Engineer: The target is the copper chaperone PCu(A)C from Alphaproteobacteria, with this sequence: MKSVLRVLPLSLAMFSLTACEPAKAPPAAMLPVAQIDGIDISEPRLRLPPGGRDVTAAYLTLTNNQDVPRKLVGAESPDAARIELHAHLTGADGVKQMRQVNEVVIPAKGTAVLAPGGLHLMVFGIKPDVKPGDQIKITLTFDNARRVSFPTPVVENPSQSVEGDKAHGGHQH

The starting design is a 66-residue minibinder: DEDDDDEDLTDEDIKFFVRSMKNLDSFLEEFKKLGLYEYFNKDPKALKKNKEARKFARFFRDTFLQ

Predicted complex (target, then binder):
Amino acid sequence: MKSVLRVLPLSLAMFSLTACEPAKAPPAAMLPVAQIDGIDISEPRLRLPPGGRDVTAAYLTLTNNQDVPRKLVGAESPDAARIELHAHLTGADGVKQMRQVNEVVIPAKGTAVLAPGGLHLMVFGIKPDVKPGDQIKITLTFDNARRVSFPTPVVENPSQSVEGDKAHGGHQH
Amino acid sequence: DEDDDDEDLTDEDIKFFVRSMKNLDSFLEEFKKLGLYEYFNKDPKALKKNKEARKFARFFRDTFLQ
């Protein structure tokens, strides 16, 4: 009972793999801001009204996770006088035009994209003092009379790719 | 206000504006109240010569196409 061999335990290895996924939260563009009846609402944004007018456009994406189609039939905001559903139509001569539509169909297990040059919410009588980074409330009404409300940021460039493109490049700057 | 330049308006921008405005009653009424409807209806090419009409055409392009 003497000369005790003292081997220092190597406890350095217990802490080797803590820096793995899923480290990062999904980008905000992947998370819906609201959900109703299996419809995800994502990427809502209002274009900053150009040139001091009170008319602009809002855009968003509707994803239907259910096996039956749904129809968007209306939109409104307390910050605007009226919101209409609009589409772009291309004539046989290739010339585009805007016109009001009564509904936007969201296919079963599909997506309806509201984006510049296509489907959009046409916003009339937006309050005069909106600035980039402000939020307005938009309420959507569907063909089953269900309604959902969500905050919608005001942006200068509602097209996503000008900066902070997602696919690759970092985020923000 | 001499900086109003129509070089950035394409023929397709003008066609989009002309066709879209005819579908939008509120804008059509504003255009009529400004006295631009008769001018526009008789000579669509004259739209590029009118400052107020160019402002509307740019507004349509910038708001709904881009």

How does it sit?

Analyst: Binder helix 1 lies along the target strand carrying V95 to M98, with binder R19 forming a salt bridge to target D93. Helix 2 reaches target V55 and M122. Helix 5 meets target R47, P50 and R53, and sets binder F64 among target A57, M98, H120 and M122. Every structure and binding effect here is a computed estimate, plausible but unmeasured.

Engineer: What does L24F+S26D+E30L+F64H do?

Analyst: It is predicted to bind far more weakly, and no reliable pose emerges. Binder F64 occupied a largely hydrophobic site that may suit polar histidine poorly, and E30L removes a salt bridge to target R53. The mutations come together, so none can be singled out.

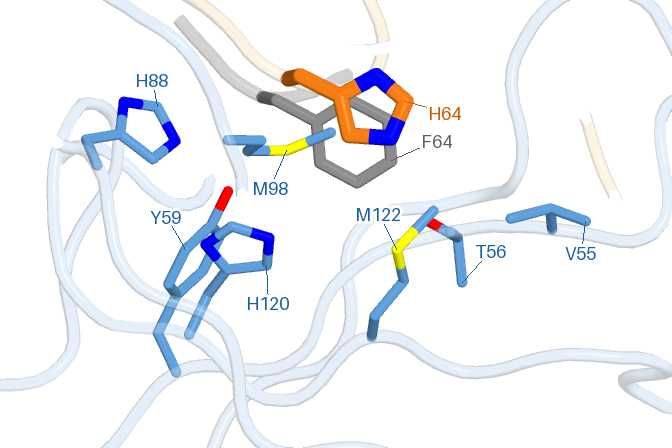
F64H laid onto the parent's pose near target M98, H120 and M122, with the old side chain gray, the new one orange and target residues blue. The close-ups each come from a single predicted structure, whose polar contacts are dashed; the text follows the consensus of the predictions, so the two can differ.

Engineer: And S20D+F27W+F56Q+Q66L?

Analyst: This is predicted to impair binding severely, leaving the placement uncertain. Binder S20 hydrogen-bonded to the target's M98 backbone, where a charge may be hard to accommodate. Tryptophan could also crowd the spot F27 held against target V55 and M122.

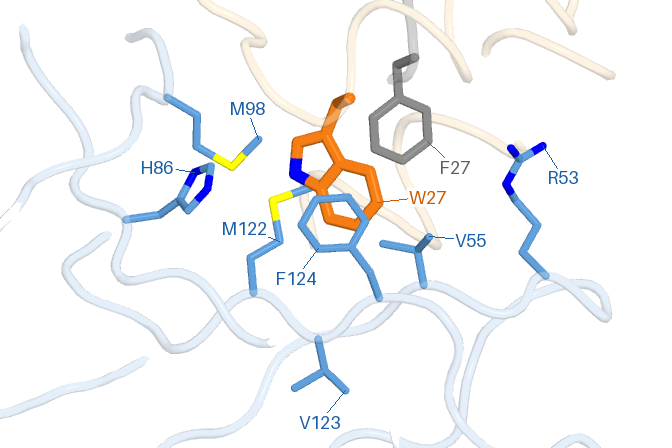
F27W laid onto the parent's pose near target V55 and M122.

Engineer: What about S26M+E30W?

Analyst: The design is predicted to bind more weakly. Binder M26 reaches target R82 and F124, and W30 lies against target R53 and V55. However, the R53 salt bridge disappears, as do binder L24's contact with target M122 and binder F56's with R53. The added bulk seems not to repay those losses.

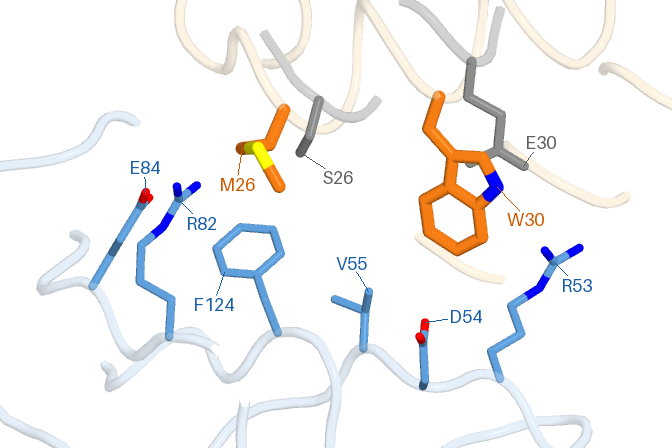
S26M+E30W beside target R53, V55, R82 and F124.

Engineer: How does F27L+F59W fare?

Analyst: It is predicted to improve binding and becomes the parent sequence. Binder L27 keeps phenylalanine's contacts with target V55 and M122. Binder W59 still rests against target P50, R53 and V55, and adds a hydrogen bond to the P50 backbone. Tryptophan's ring NH allows that bond, though either mutation could supply the gain.

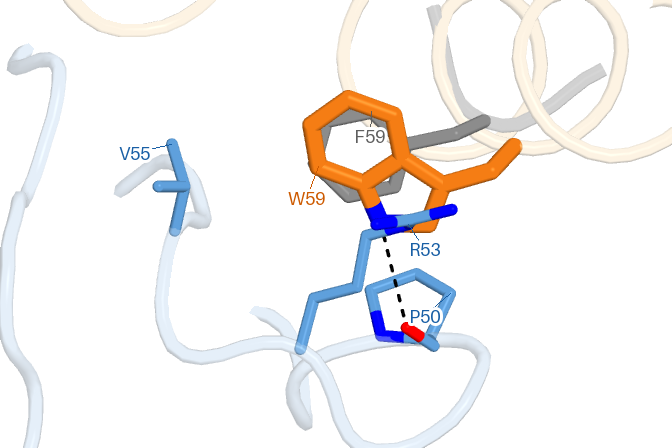
F59W beside target P50, R53 and V55.

Engineer: What happens with N23T+Q66N?

Analyst: Predicted binding is about the same, so the parent sequence stays. Binder T23 still touches target R99 but lacks asparagine's hydrogen bonds to target Q97 and the M98 backbone. The backbone of binder N66 holds target R47 and lets go of S159. The contacts don't explain why these losses cost so little.

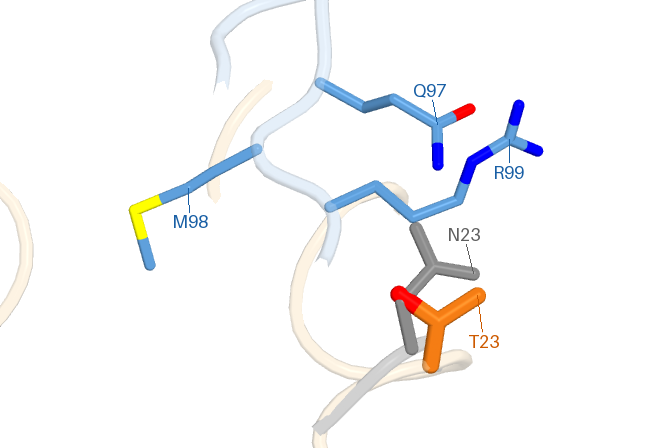
N23T beside target Q97, M98 and R99.

Engineer: And K15F+F60D+F64Y+L65D?

Analyst: Much weaker binding is predicted, with no dependable pose. Binder F60 and F64 both lay against target M98. Aspartate at 60 would put a charge beside that methionine, and tyrosine at 64 would need room and a partner for its hydroxyl. Either might hurt, as might the other mutations.

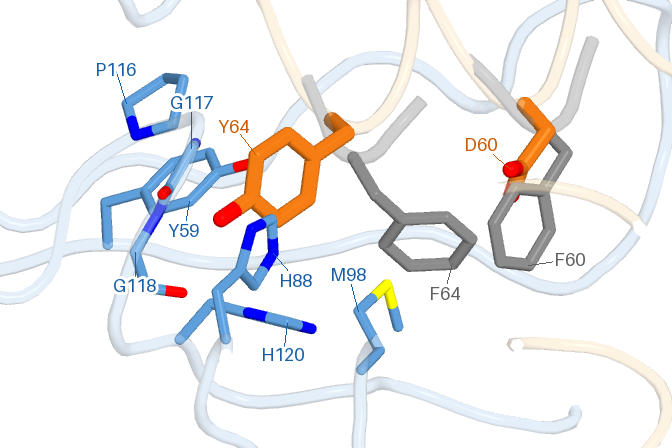
F64Y+F60D laid onto the parent's pose near target H88, M98 and H120.

Engineer: What does R19M+L27M+F56Y+F64M give?

Analyst: A design predicted to bind far more weakly. Binder M19 loses the salt bridge to target D93 and only grazes Q97. Binder M64 keeps target M98, H120 and M122 but no longer reaches A57. Binder Y56 stays against target R53, and binder M27 adds target F124, so the lost charge pair and ring are the likelier causes.

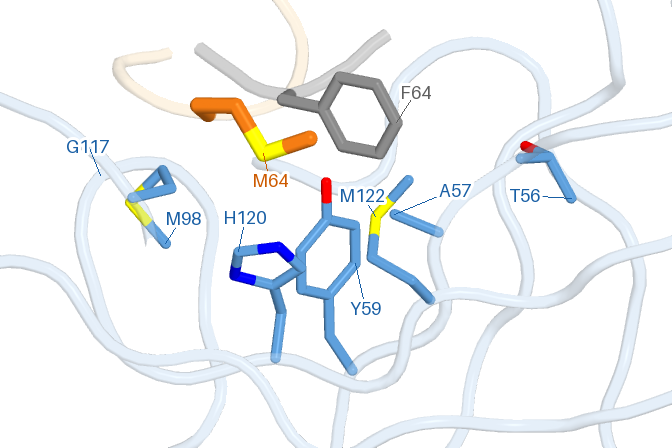
F64M among target A57, M98, H120 and M122.

Engineer: How about E12Q+F16E+L24D+Y37E?

Analyst: This design is predicted to bind more tightly and is carried forward. Binder L24 leaned on target M122, whereas D24 hydrogen-bonds to target H86 and the Q100 backbone and rests against M98 and R99. Binder E16 covers less than phenylalanine did, touching target V95 and K96. Binder Q12 only brushes the target, and E37 makes no lasting contact. D24's polar bonds plausibly drive the gain, even though binder N23 and W59 lose hydrogen bonds to the target's backbone, but this design doesn't isolate it.

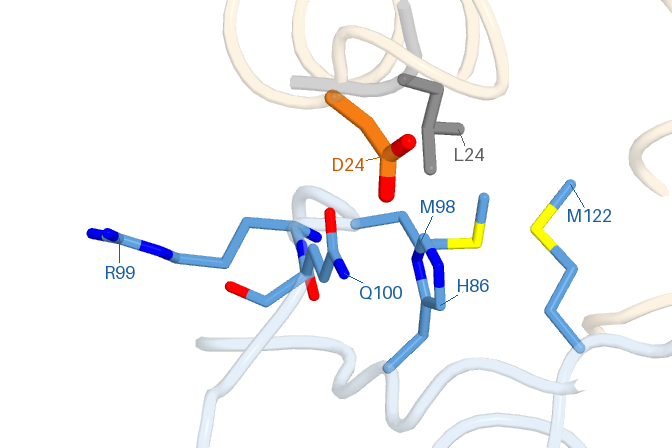
L24D beside target H86, M98, R99 and Q100.

Engineer: What does N23T do alone in this parent sequence?

Analyst: It is predicted to improve binding, and it is kept. Binder N23 hydrogen-bonded to target Q97. Threonine rests against Q97 instead and restores the hydrogen bond to the target's M98 backbone, which suggests a short, branched alcohol fits this strand edge. The earlier neutral result could reflect either Q66N or the different neighbors.

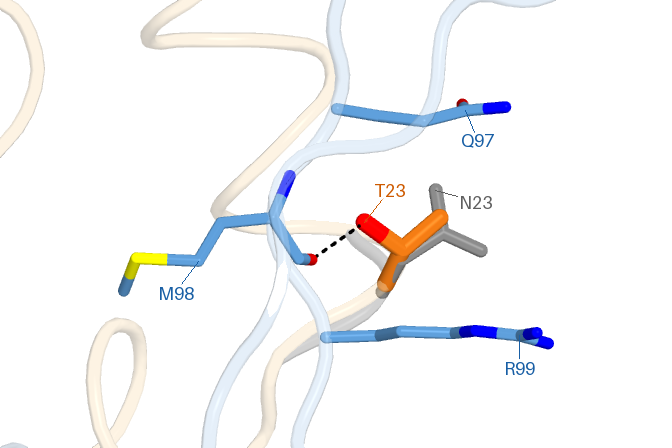
N23T beside target Q97, M98 and R99.

Engineer: And R19Q+D24F?

Analyst: That is predicted to impair binding heavily, and the complex has no trustworthy pose. Glutamine cannot form binder R19's salt bridge to target D93. Phenylalanine's side chain cannot reproduce binder D24's hydrogen bonds to target H86 and the R99 and Q100 backbone. Both losses may contribute.

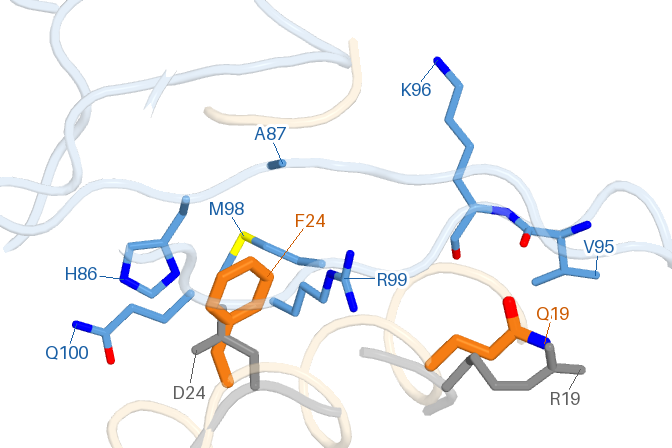
D24F+R19Q laid onto the parent's pose near target H86, V95, R99 and Q100.

Engineer: What comes of D24S+E30P+T63D+F64L?

Analyst: The prediction is far weaker binding. Binder D63 gains a salt bridge to target R47, but binder S24 loses aspartate's hydrogen bonds, and L64 retains only target M122 from phenylalanine's site. Binder P30 hardly reaches target V55 and may distort helix 2. The backbone bonds from binder D62 and Q66 to R47 also vanish.

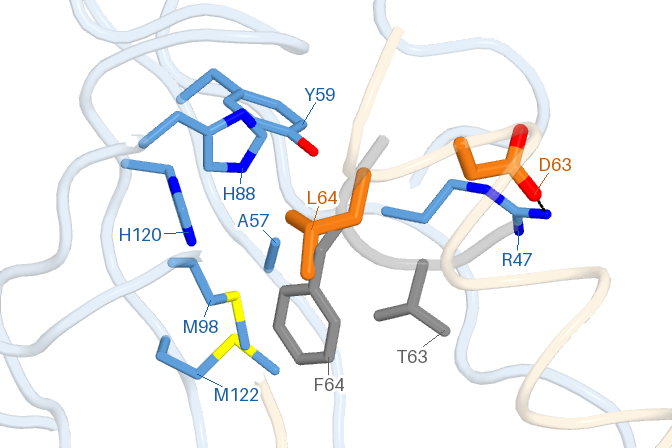
F64L+T63D near target R47, Y59, M98 and M122.

Engineer: What about D24N?

Analyst: It is predicted to bind much more weakly. Binder N24 still hydrogen-bonds to target H86, but exchanges the backbone bonds to target R99 and Q100 for one to M98. A carboxylate accepts hydrogen bonds at both oxygens, while asparagine turns one into a donor and drops the charge. Since nothing else is mutated, this points to a need for the carboxylate itself.

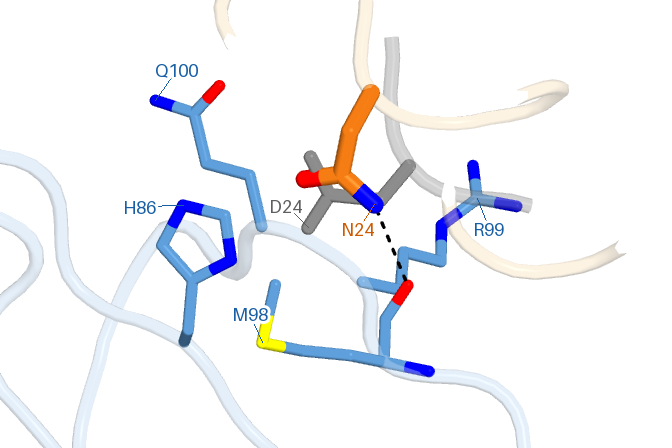
D24N beside target H86, M98, R99 and Q100.

Engineer: How does L27Y+W59Y compare?

Analyst: Weaker binding is predicted. Binder Y27 adds target M122 to its M98 contact. The binder's Y59 keeps target P50 and R53 and hydrogen-bonds to the V55 backbone, but gives up tryptophan's packing against V55. Binder F60 also leaves target H88. Those packing losses may outweigh the additions.

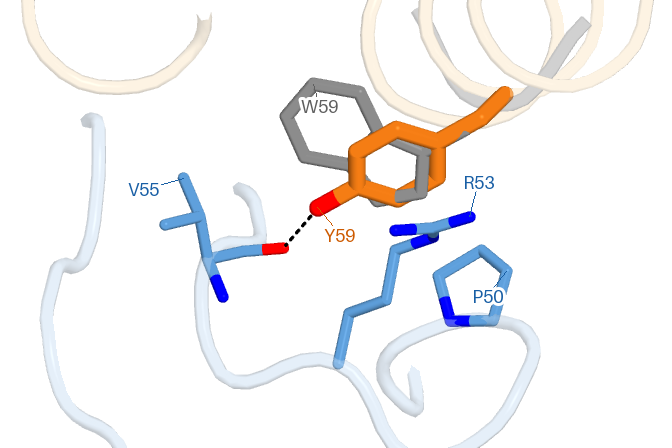
W59Y beside target P50, R53 and V55.

Engineer: And R19N+S20I+F64L+L65S?

Analyst: The design is predicted to bind far more weakly, without a credible pose. It removes binder R19's charge opposite target D93 and S20's hydroxyl beside the target's M98 backbone. It also shrinks binder F64 and L65, both of which met target H88. The blame cannot be apportioned.

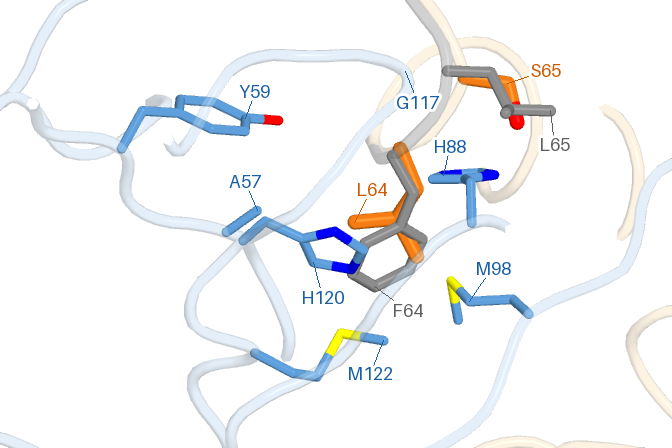
F64L+L65S laid onto the parent's pose near target H88, M98 and H120.

Engineer: What does L27F+E30D do?

Analyst: It is predicted to impair binding greatly, and the pose shifts. Binder F27 touches target V55, M98 and M122, while D30, like E30, sits near the like-charged target D54. Binder W59 gains contacts around target R47 to P49, but helix 1 loses contacts with target V95 and K96 and the S20 bond to M98. The ring may wedge the binder aside, though the shorter acid could contribute.

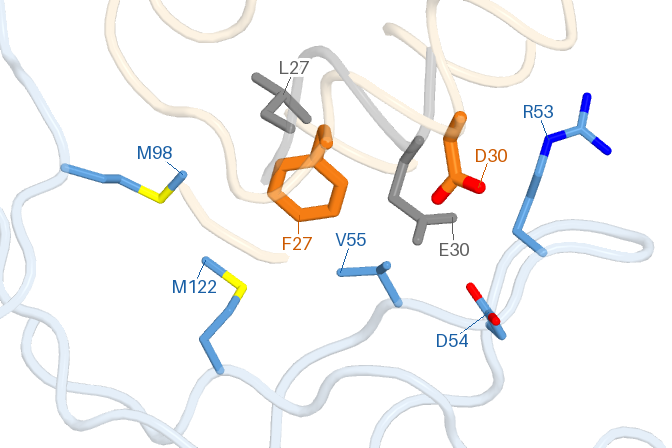
L27F+E30D near target R53, D54, V55 and M122, with the old binder laid onto the new pose.

Engineer: And E16L?

Analyst: Predicted binding is essentially unchanged, so E16 stays. Binder L16 gives up the hydrogen bond to the target's K96 backbone but lies against K96 and Q97, apparently an even trade.

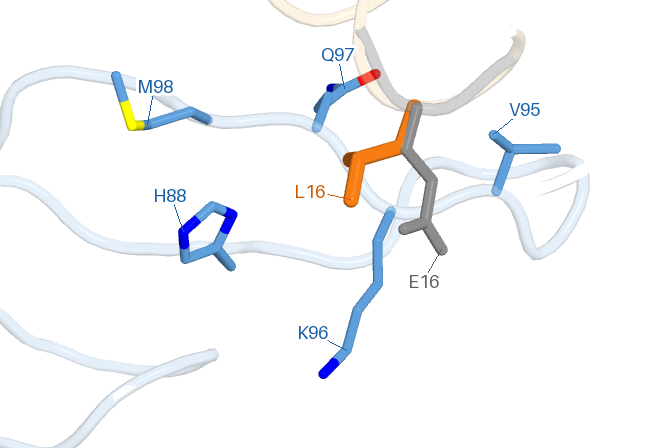
E16L beside target K96 and Q97.

Engineer: Which design comes out best overall?

Analyst: The one carrying E12Q+F16E+N23T+L24D+F27L+Y37E+F59W, which is predicted to bind far more tightly than the start, with a confidently modelled interface: DEDDDDEDLTDQDIKEFVRSMKTDDSLLEEFKKLGLEEYFNKDPKALKKNKEARKFARWFRDTFLQ

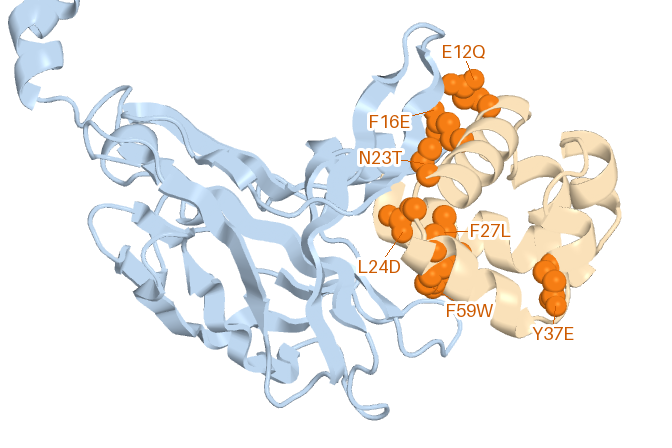
The final complex, with the target pale blue, the binder pale orange and side chains that differ from the start as orange spheres.

Engineer: What does this target want from a binder?

Analyst: The predictions favor precise polar contacts along the target's Q97 to Q100 stretch, next to hydrophobic cover for M98. The clearest evidence is for aspartate at binder position 24, facing target H86 and the R99 and Q100 backbone, and threonine at 23, beside the M98 backbone.

They also favor binder F64 in the target's A57, M98, H120 and M122 site, binder F60 against target M98, binder S20 at the M98 backbone and binder R19 opposite target D93. Every design replacing one of these does far worse, though always alongside other mutations. Leucine at binder 27 and tryptophan at binder 59, the latter against target P50, R53 and V55, are favored as a pair. Binder position 16 accepts glutamate or leucine.

The predictions argue against losing the carboxylate at binder 24 and, less directly, against rings at 27, bulky replacements at 26 and 30, and charges beside target M98 at binder 20 or 60. Extra contacts appear to be of little use when they displace existing ones.